User: The target is a phage tail fibre protein N-terminal domain-containing protein, with this sequence: MNEIKEEFKLKGDVQAIIEYDSGEVRVIEFPNTILATGKNAVASCLANQIGDSFNFYISRMIFGDGGTSGGSTKFVNSNRNGLFGVTRASKPVIATIDPNISSQVIFTSVITKEEANGYPLNEMALKMANDDLYSMVTFPDLNKTNSMQITFNWRISIV

The starting design is a 73-residue minibinder: DKEKAEKLLAIAKRKQKEAEDAYKELGGDFDFEKDESFSPEDIDGEESRGAVSNYFQLLAIIKALEEWLKENS

Structure prediction before any mutation:
Amino acid sequence: MNEIKEEFKLKGDVQAIIEYDSGEVRVIEFPNTILATGKNAVASCLANQIGDSFNFYISRMIFGDGGTSGGSTKFVNSNRNGLFGVTRASKPVIATIDPNISSQVIFTSVITKEEANGYPLNEMALKMANDDLYSMVTFPDLNKTNSMQITFNWRISIV
Amino acid sequence: DKEKAEKLLAIAKRKQKEAEDAYKELGGDFDFEKDESFSPEDIDGEESRGAVSNYFQLLAIIKALEEWLKENS
């Protein structure tokens, strides 16, 4: 198990596309931390019987408001298995295979104009069906309002 | 190293076949060759959701290993 984890390098990149009522569009990008529980999910896919690992898949993207302190983003230790703050949105993902590079999967979720309003979204994670986190990132406050829709594209690459 | 990568590739291909077979034994009709996207929550049953998701995770692993072996042959 640990040897398998060490053979694969996982990378994650997040893109947030903010669409405002005005028609304005902002794009924000940031790298993220692949967590130990995420690396374990990959290793388990190879090592365990299929029935023992069927809940190690990414099912949801979760968002919270505890990712900053004093205007600075909090450091994400790879051994974390939870957001710093309260989960303010939990969205199903759409998994897409990169048509140009099959070694990547893109996970997409949308926070609608009706969701999470009034919260400074500043952390997010990919959550697996077993409730463990695969990856996590903190970022500067995105003050969610009902005038914006945010599409998050989270690319996970095996290199 | 090359020998380790070849062993992992063989394992990944076997596990991918197992995931596909498990899904079909559950009565699933997802077309692995045509569908490029899916939401796990749209698939009925936790075992089916896991099987489809594992198939694609293994595909990504297989492609990464094949690329590595090509570059190091």

Where does it sit on the target?

Reply: Its two helices cover a hydrophobic patch formed by the target's Phe8, Val42, Cys45, Leu46 and Ile158. The loop between them runs along the target's Val93 to Ile97, making backbone hydrogen bonds, and several binder side chains gather around the target's Tyr57. Every structure here is computed, and every statement about binding is inferred from those predictions rather than measured.

User: What happens with F38W/R49D/L65W?

Reply: In the binder's loop, Phe38 lies against the target's Ala95 and pairs with its backbone. On the second helix, Arg49 touches the target's Tyr57, and Leu65 its Phe8. This variant is far less likely to bind, by the model, so the start remains the working design. No reliable pose emerges. Two bulky indoles or the charge reversal could be responsible, but their effects cannot be separated.

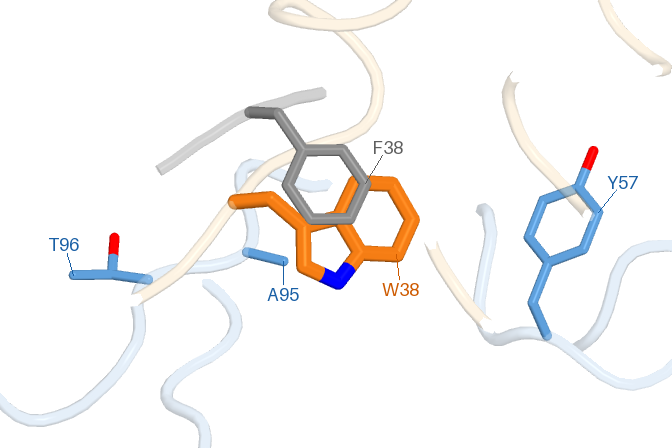
F38W laid onto the earlier pose near target Tyr57, Ala95 and Thr96, with the old side chain gray, the new one orange and target residues blue. These views use one predicted model apiece and draw its polar contacts as dashes; only those that persist from model to model count as bonds in the text.

User: And A64H?

Reply: Ala64, on the binder's second helix, touches the target's Ile158. The substitution is predicted to strengthen binding and joins the working design. Histidine keeps that contact and reaches the target's Val159, while binder Glu46 gains contact with target Phe54. The ring probably covers surface that a methyl group leaves exposed.

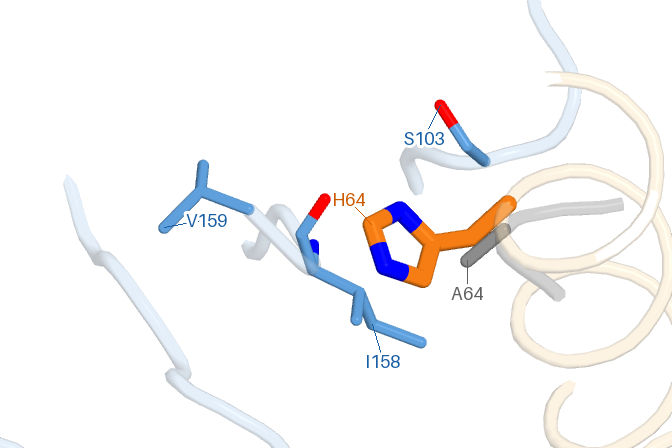
A64H beside target Ser103, Ile158 and Val159.

User: What does Q57T do?

Reply: Gln57, midway along the binder's second helix, rests on the target's Val42 and Cys45. The variant scores about level with the working design and is not kept. Threonine retains only Cys45, and binder Leu8 and Glu46 lose touch with target Phe8 and Phe54, respectively. The long amide side chain appears dispensable.

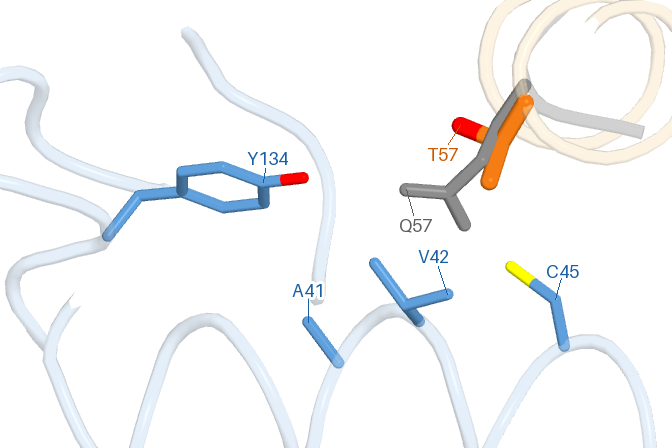
Q57T among target Ala41, Val42, Cys45 and Tyr134.

User: How about S53F/H64A?

Reply: The binder's Ser53, also on the second helix, touches the target's Tyr57, and His64 covers its Ile158 and Val159. The pair scores below the working design. Phe53 adds contacts with target Ile58 and Phe107, but Ala64 gives up Val159. Undoing the earlier histidine gain could explain the decline, so the phenylalanine is not necessarily harmful.

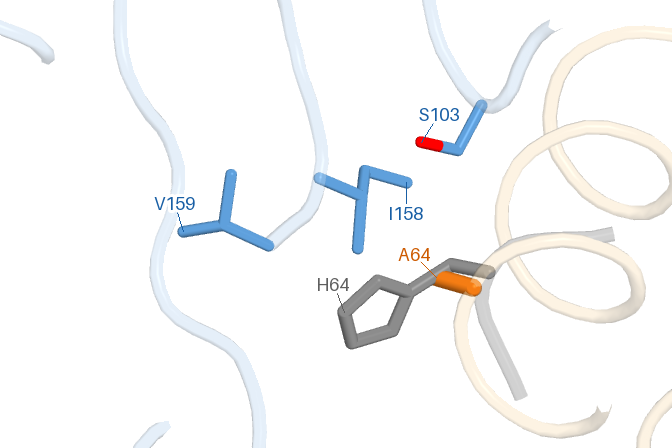
H64A next to target Ser103, Ile158 and Val159.

User: What comes of K4A/E47N/R49M?

Reply: Lys4, on the binder's first helix, forms a salt bridge with the target's Glu7, while binder Glu47 and Arg49 lean on target Phe54 and Tyr57. Together the substitutions are predicted to destabilize the complex greatly, and the binder cannot be placed with confidence. All three remove a charge and shorten or reshape a contacting side chain, so any of them might contribute.

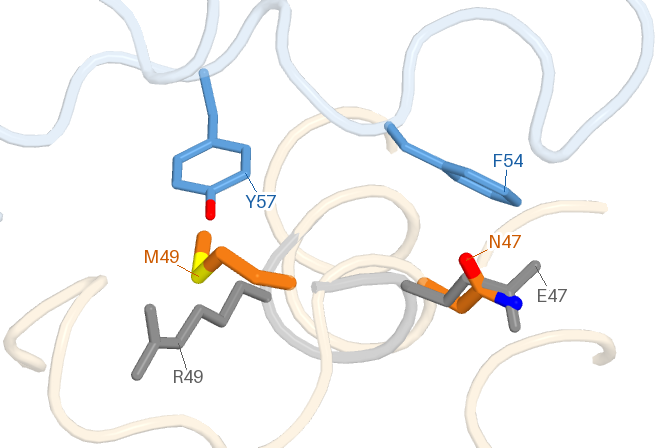
E47N and R49M with target Phe54 and Tyr57.

User: And G50D/I61R?

Reply: Both sit on the binder's second helix. Gly50 grazes the target's Phe54 and Tyr57, and Ile61 nestles among its Phe8, Leu46 and Ile158. The variant scores far below the working design, with no dependable pose. Burying arginine's charge in a hydrophobic patch is a plausible cause, though aspartate may also crowd the aromatic rings.

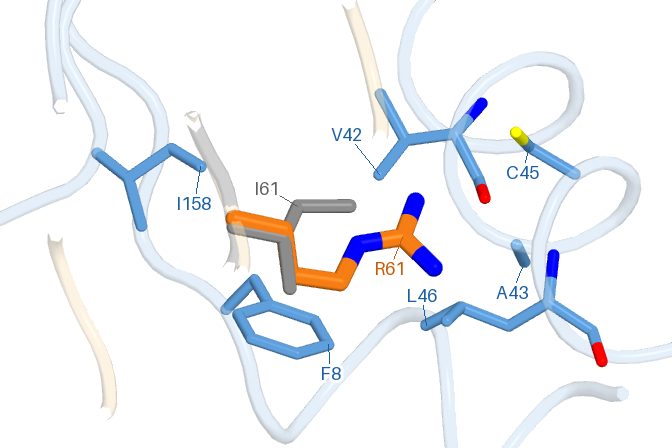
I61R laid onto the earlier pose amid target Phe8, Val42, Leu46 and Ile158.

User: What about E36D/P40G/G50A?

Reply: In the binder's loop, Glu36 makes a backbone hydrogen bond with the target's Ile97, and Pro40 touches its Tyr57, which binder Gly50 also brushes. By the model, this variant is much less likely to bind, and its placement is uncertain. Glycine may loosen the loop, or even a methyl at position 50 may be too much; neither is tested alone.

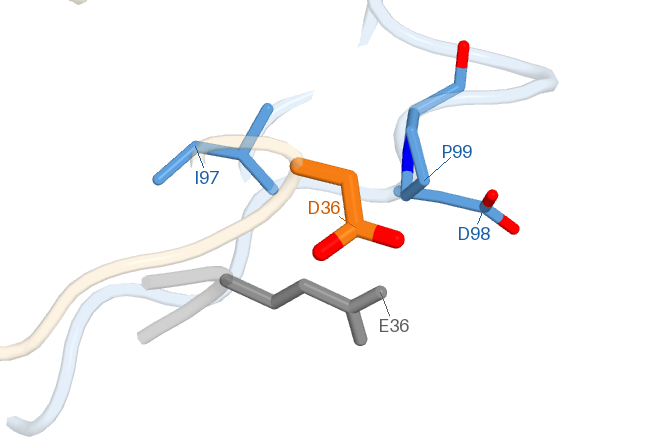
E36D laid onto the earlier pose by target Ile97, Asp98 and Pro99.

User: How does F56M fare?

Reply: Phe56, on the binder's second helix, lies against the target's Ile97. Methionine is predicted to weaken binding, so phenylalanine stays. The new side chain still touches Ile97, and the contacts do not explain the difference. A rigid, flat ring may fit there better than a flexible chain.

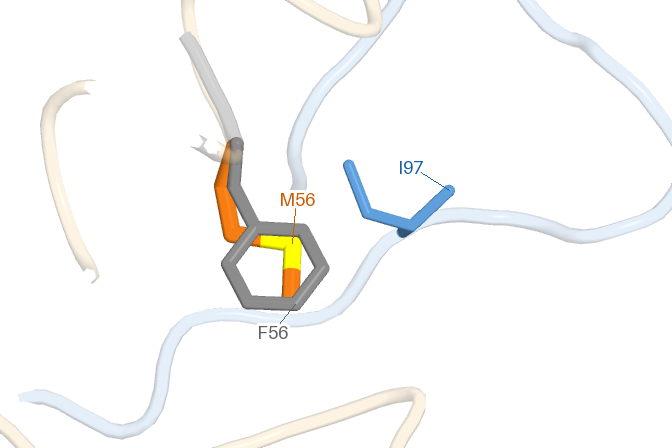
F56M against target Ile97.

User: What happens with E36L/P40L/L65Q?

Reply: Binder Glu36 pairs with the backbone of target Ile97, Pro40 touches target Tyr57, and Leu65 meets target Phe8. The combination is predicted to strengthen binding greatly and becomes the working design. Leu36 keeps the hydrogen bond and adds packing against the target's Ile97 and Pro99. Leu40 stays on Tyr57, while Gln65 only skims the target's Glu7 and Phe8.

Elsewhere, binder Leu8 reaches target Leu46 as binder Ile11 leaves it, Ala22 meets target Ile50, Ser37 hydrogen-bonds to target Thr96, and Lys4 loses its salt bridge to target Glu7. The added hydrophobic contact at position 36 is an appealing explanation, but the three substitutions share the credit.

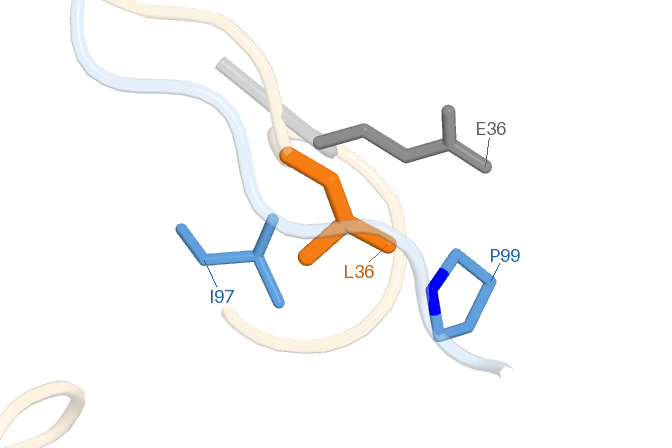
E36L alongside target Ile97 and Pro99.

User: And L8E/H64A/Q65L?

Reply: Leu8, on the binder's first helix, touches the target's Glu7, Phe8 and Leu46. His64 covers target Ile158 and Val159, and Gln65 lies at the edge of target Phe8. The variant scores far below the working design. Glu8 touches only target Lys5, Ala64 loses Val159, and Leu65 regains Phe8. A carboxylate probably suits neither the hydrophobic patch nor the acidic Glu7, compounding the loss of histidine.

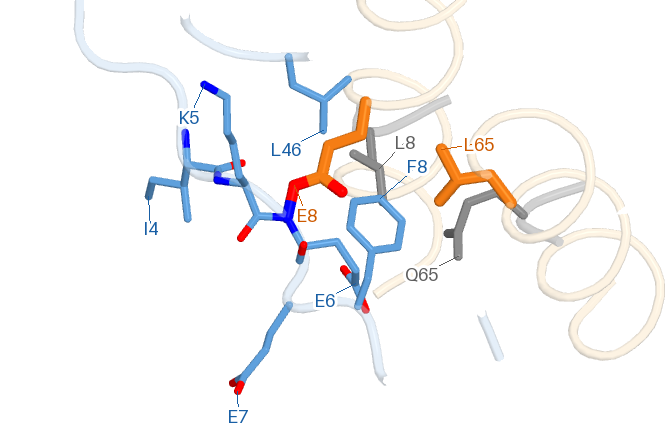
L8E and Q65L near target Lys5, Glu7, Phe8 and Leu46.

User: What does Q57R do?

Reply: The binder's Gln57 now rests on the target's Val42. Arginine is predicted to destabilize the complex severely. It finds no consistent partner and the binder shifts, with Lys4, Leu8 and Ala22 losing target Glu7, Leu46 and Ile50, respectively. Since glutamine and threonine are both tolerated, this spot seems to accept neutral polar groups but not a long, charged one.

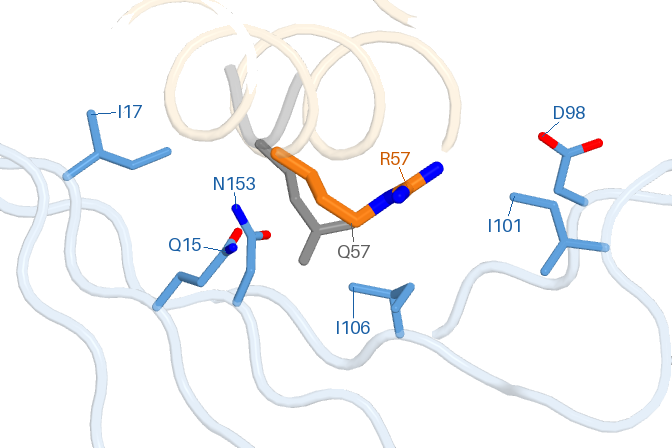
Q57R, with the old binder laid onto the new pose, near target Gln15, Ile17, Asp98, Ile101, Ile106 and Asn153.

User: How about L40I/Q57T?

Reply: Binder Leu40 touches target Tyr57, and binder Gln57 touches target Val42. This variant is more likely to bind, by the model, and both substitutions are carried forward. Ile40 adds the target's Ser59, and Thr57 contacts both its Val42 and Cys45, although binder Phe38 loses target Ile97 and binder Ser39 its hydrogen bond to target Val93. Q57T made little difference earlier, which suggests that isoleucine's branching helps, but the surrounding design has changed since then.

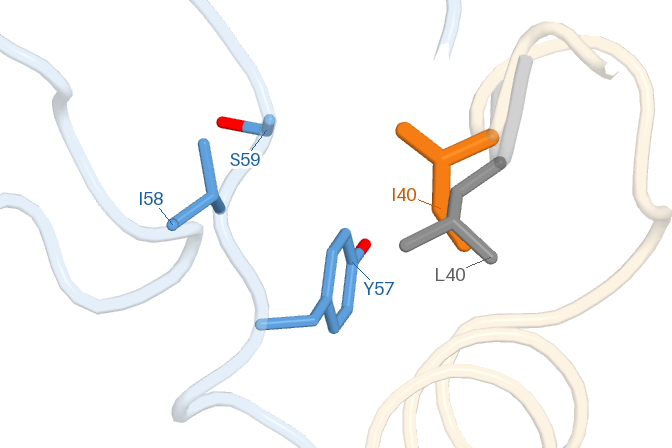
L40I beside target Tyr57, Ile58 and Ser59.

User: What comes of L36Y/H64A/E67K?

Reply: Binder Leu36 lies on target Ile97 and Pro99, and His64 on target Ile158 and Val159. Glu67, late in the binder's second helix, has no regular partner. The set is predicted to weaken binding sharply. Tyr36 keeps leucine's contacts, Ala64 again loses Val159, and Lys67 stays free. The missing histidine probably contributes, but the contacts do not readily explain so large a drop.

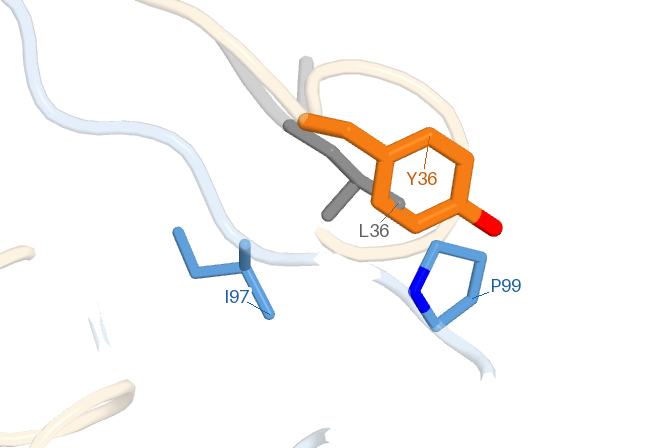
L36Y with target Ile97 and Pro99.

User: And R49I?

Reply: The binder's Arg49 lies against the target's Tyr57. This single substitution scores far below the working design. Isoleucine still touches the tyrosine, but binder Leu36 loses its packing on target Ile97, Ser37 its hydrogen bond to target Thr96, and Glu46 its contact with target Asn55. Arginine's long, cationic side chain can interact favorably with aromatic rings, and may help seat the neighboring loop. That would fit the poor showing of the variants carrying aspartate or methionine here.

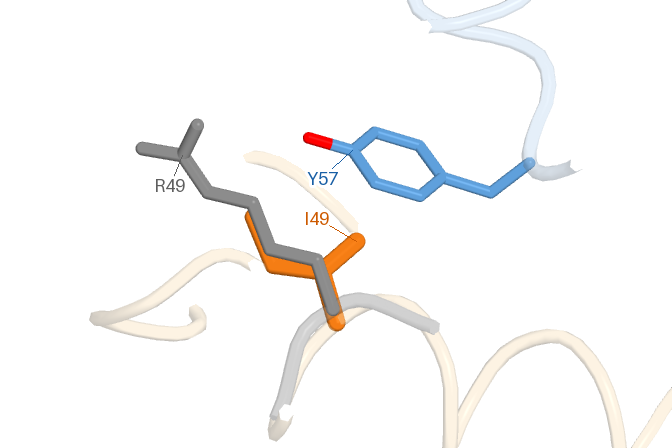
R49I against target Tyr57.

User: How does L36F fare?

Reply: Leu36, in the binder's loop, spans the target's Ile97 and Pro99. With phenylalanine the design is less likely to bind, by the model. The backbone hydrogen bond and Ile97 packing survive, but the Pro99 contact goes. Tyrosine kept that contact in a variant that also declined, so leucine's shape may matter more than simply reaching the proline.

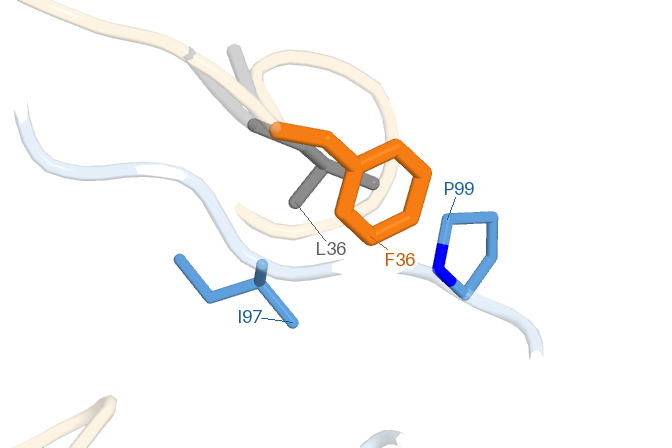
L36F next to target Ile97 and Pro99.

User: What about L8I/L59F?

Reply: Binder Leu8 touches target Glu7, Phe8 and Leu46, and Leu59, on the second helix, touches target Ser102. The pair is predicted to destabilize the complex. Ile8 loses Leu46, and Phe59 moves onto the target's Ile97, Asp98 and Pro99. Binder Lys4 regains its salt bridge, while Ser37 loses its hydrogen bond to target Thr96. Isoleucine may fit less well, or the new ring may disturb the loop.

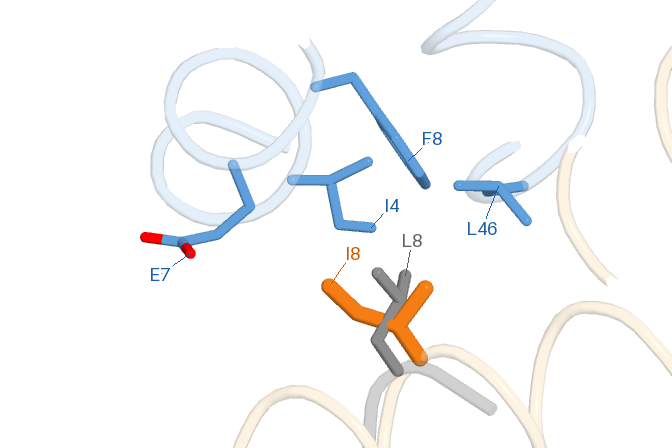
L8I among target Ile4, Glu7, Phe8 and Leu46.

User: What happens with F38L/E47D/K63P?

Reply: Binder Phe38 pairs with and lies against target Ala95, Glu47 touches target Phe54, and Lys63 meets target Ser102 and Ser103. The variant scores far below the working design and yields no trustworthy pose. Proline lacks the amide hydrogen that a helix needs, so it probably distorts the second helix, though the two smaller side chains may also cost packing.

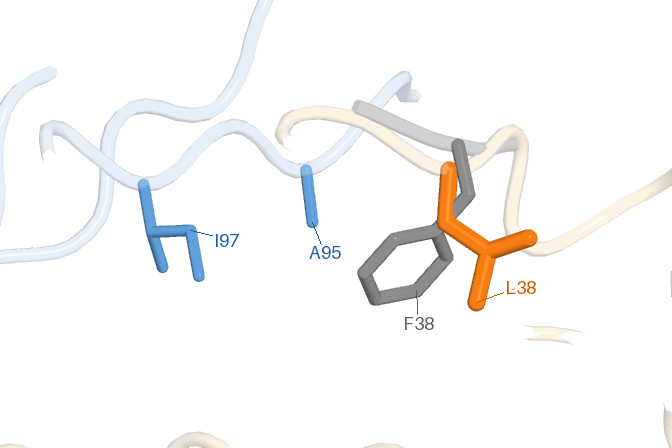
F38L near target Ala95 and Ile97.

User: Which design comes out best overall?

Reply: The one carrying E36L/P40I/Q57T/A64H/L65Q, which scores far above the start and has a confidently predicted interface: DKEKAEKLLAIAKRKQKEAEDAYKELGGDFDFEKDLSFSIEDIDGEESRGAVSNYFTLLAIIKHQEEWLKENS

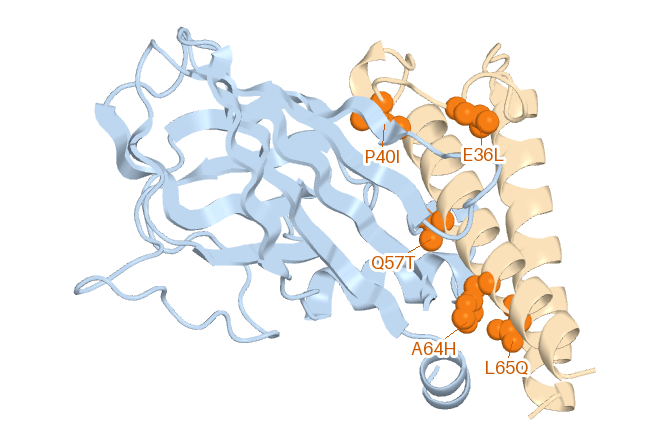
The whole final complex, with the target pale blue, the binder pale orange and side chains that differ from the start as orange spheres.

User: What does this target want from a binder?

Reply: The predictions favor a loop whose backbone pairs with the target's Ala95 and Ile97, carrying leucine at 36, phenylalanine at 38 and isoleucine at 40. On the helices, they favor aliphatic side chains at 8, 58 and 61 over the patch around target Phe8 and Leu46, although the support comes from contacts and combined substitutions. Single substitutions give firmer support for arginine at 49 against target Tyr57, phenylalanine at 56 against target Ile97, a neutral residue at 57 by target Val42, and histidine at 64 over the target's C-terminus.

They disfavor isoleucine at 49, arginine at 57, aromatic rings at 36 and alanine at 64. Less directly, they argue against charges at 8 or 61, replacing the binder's Gly50, and proline within the second helix.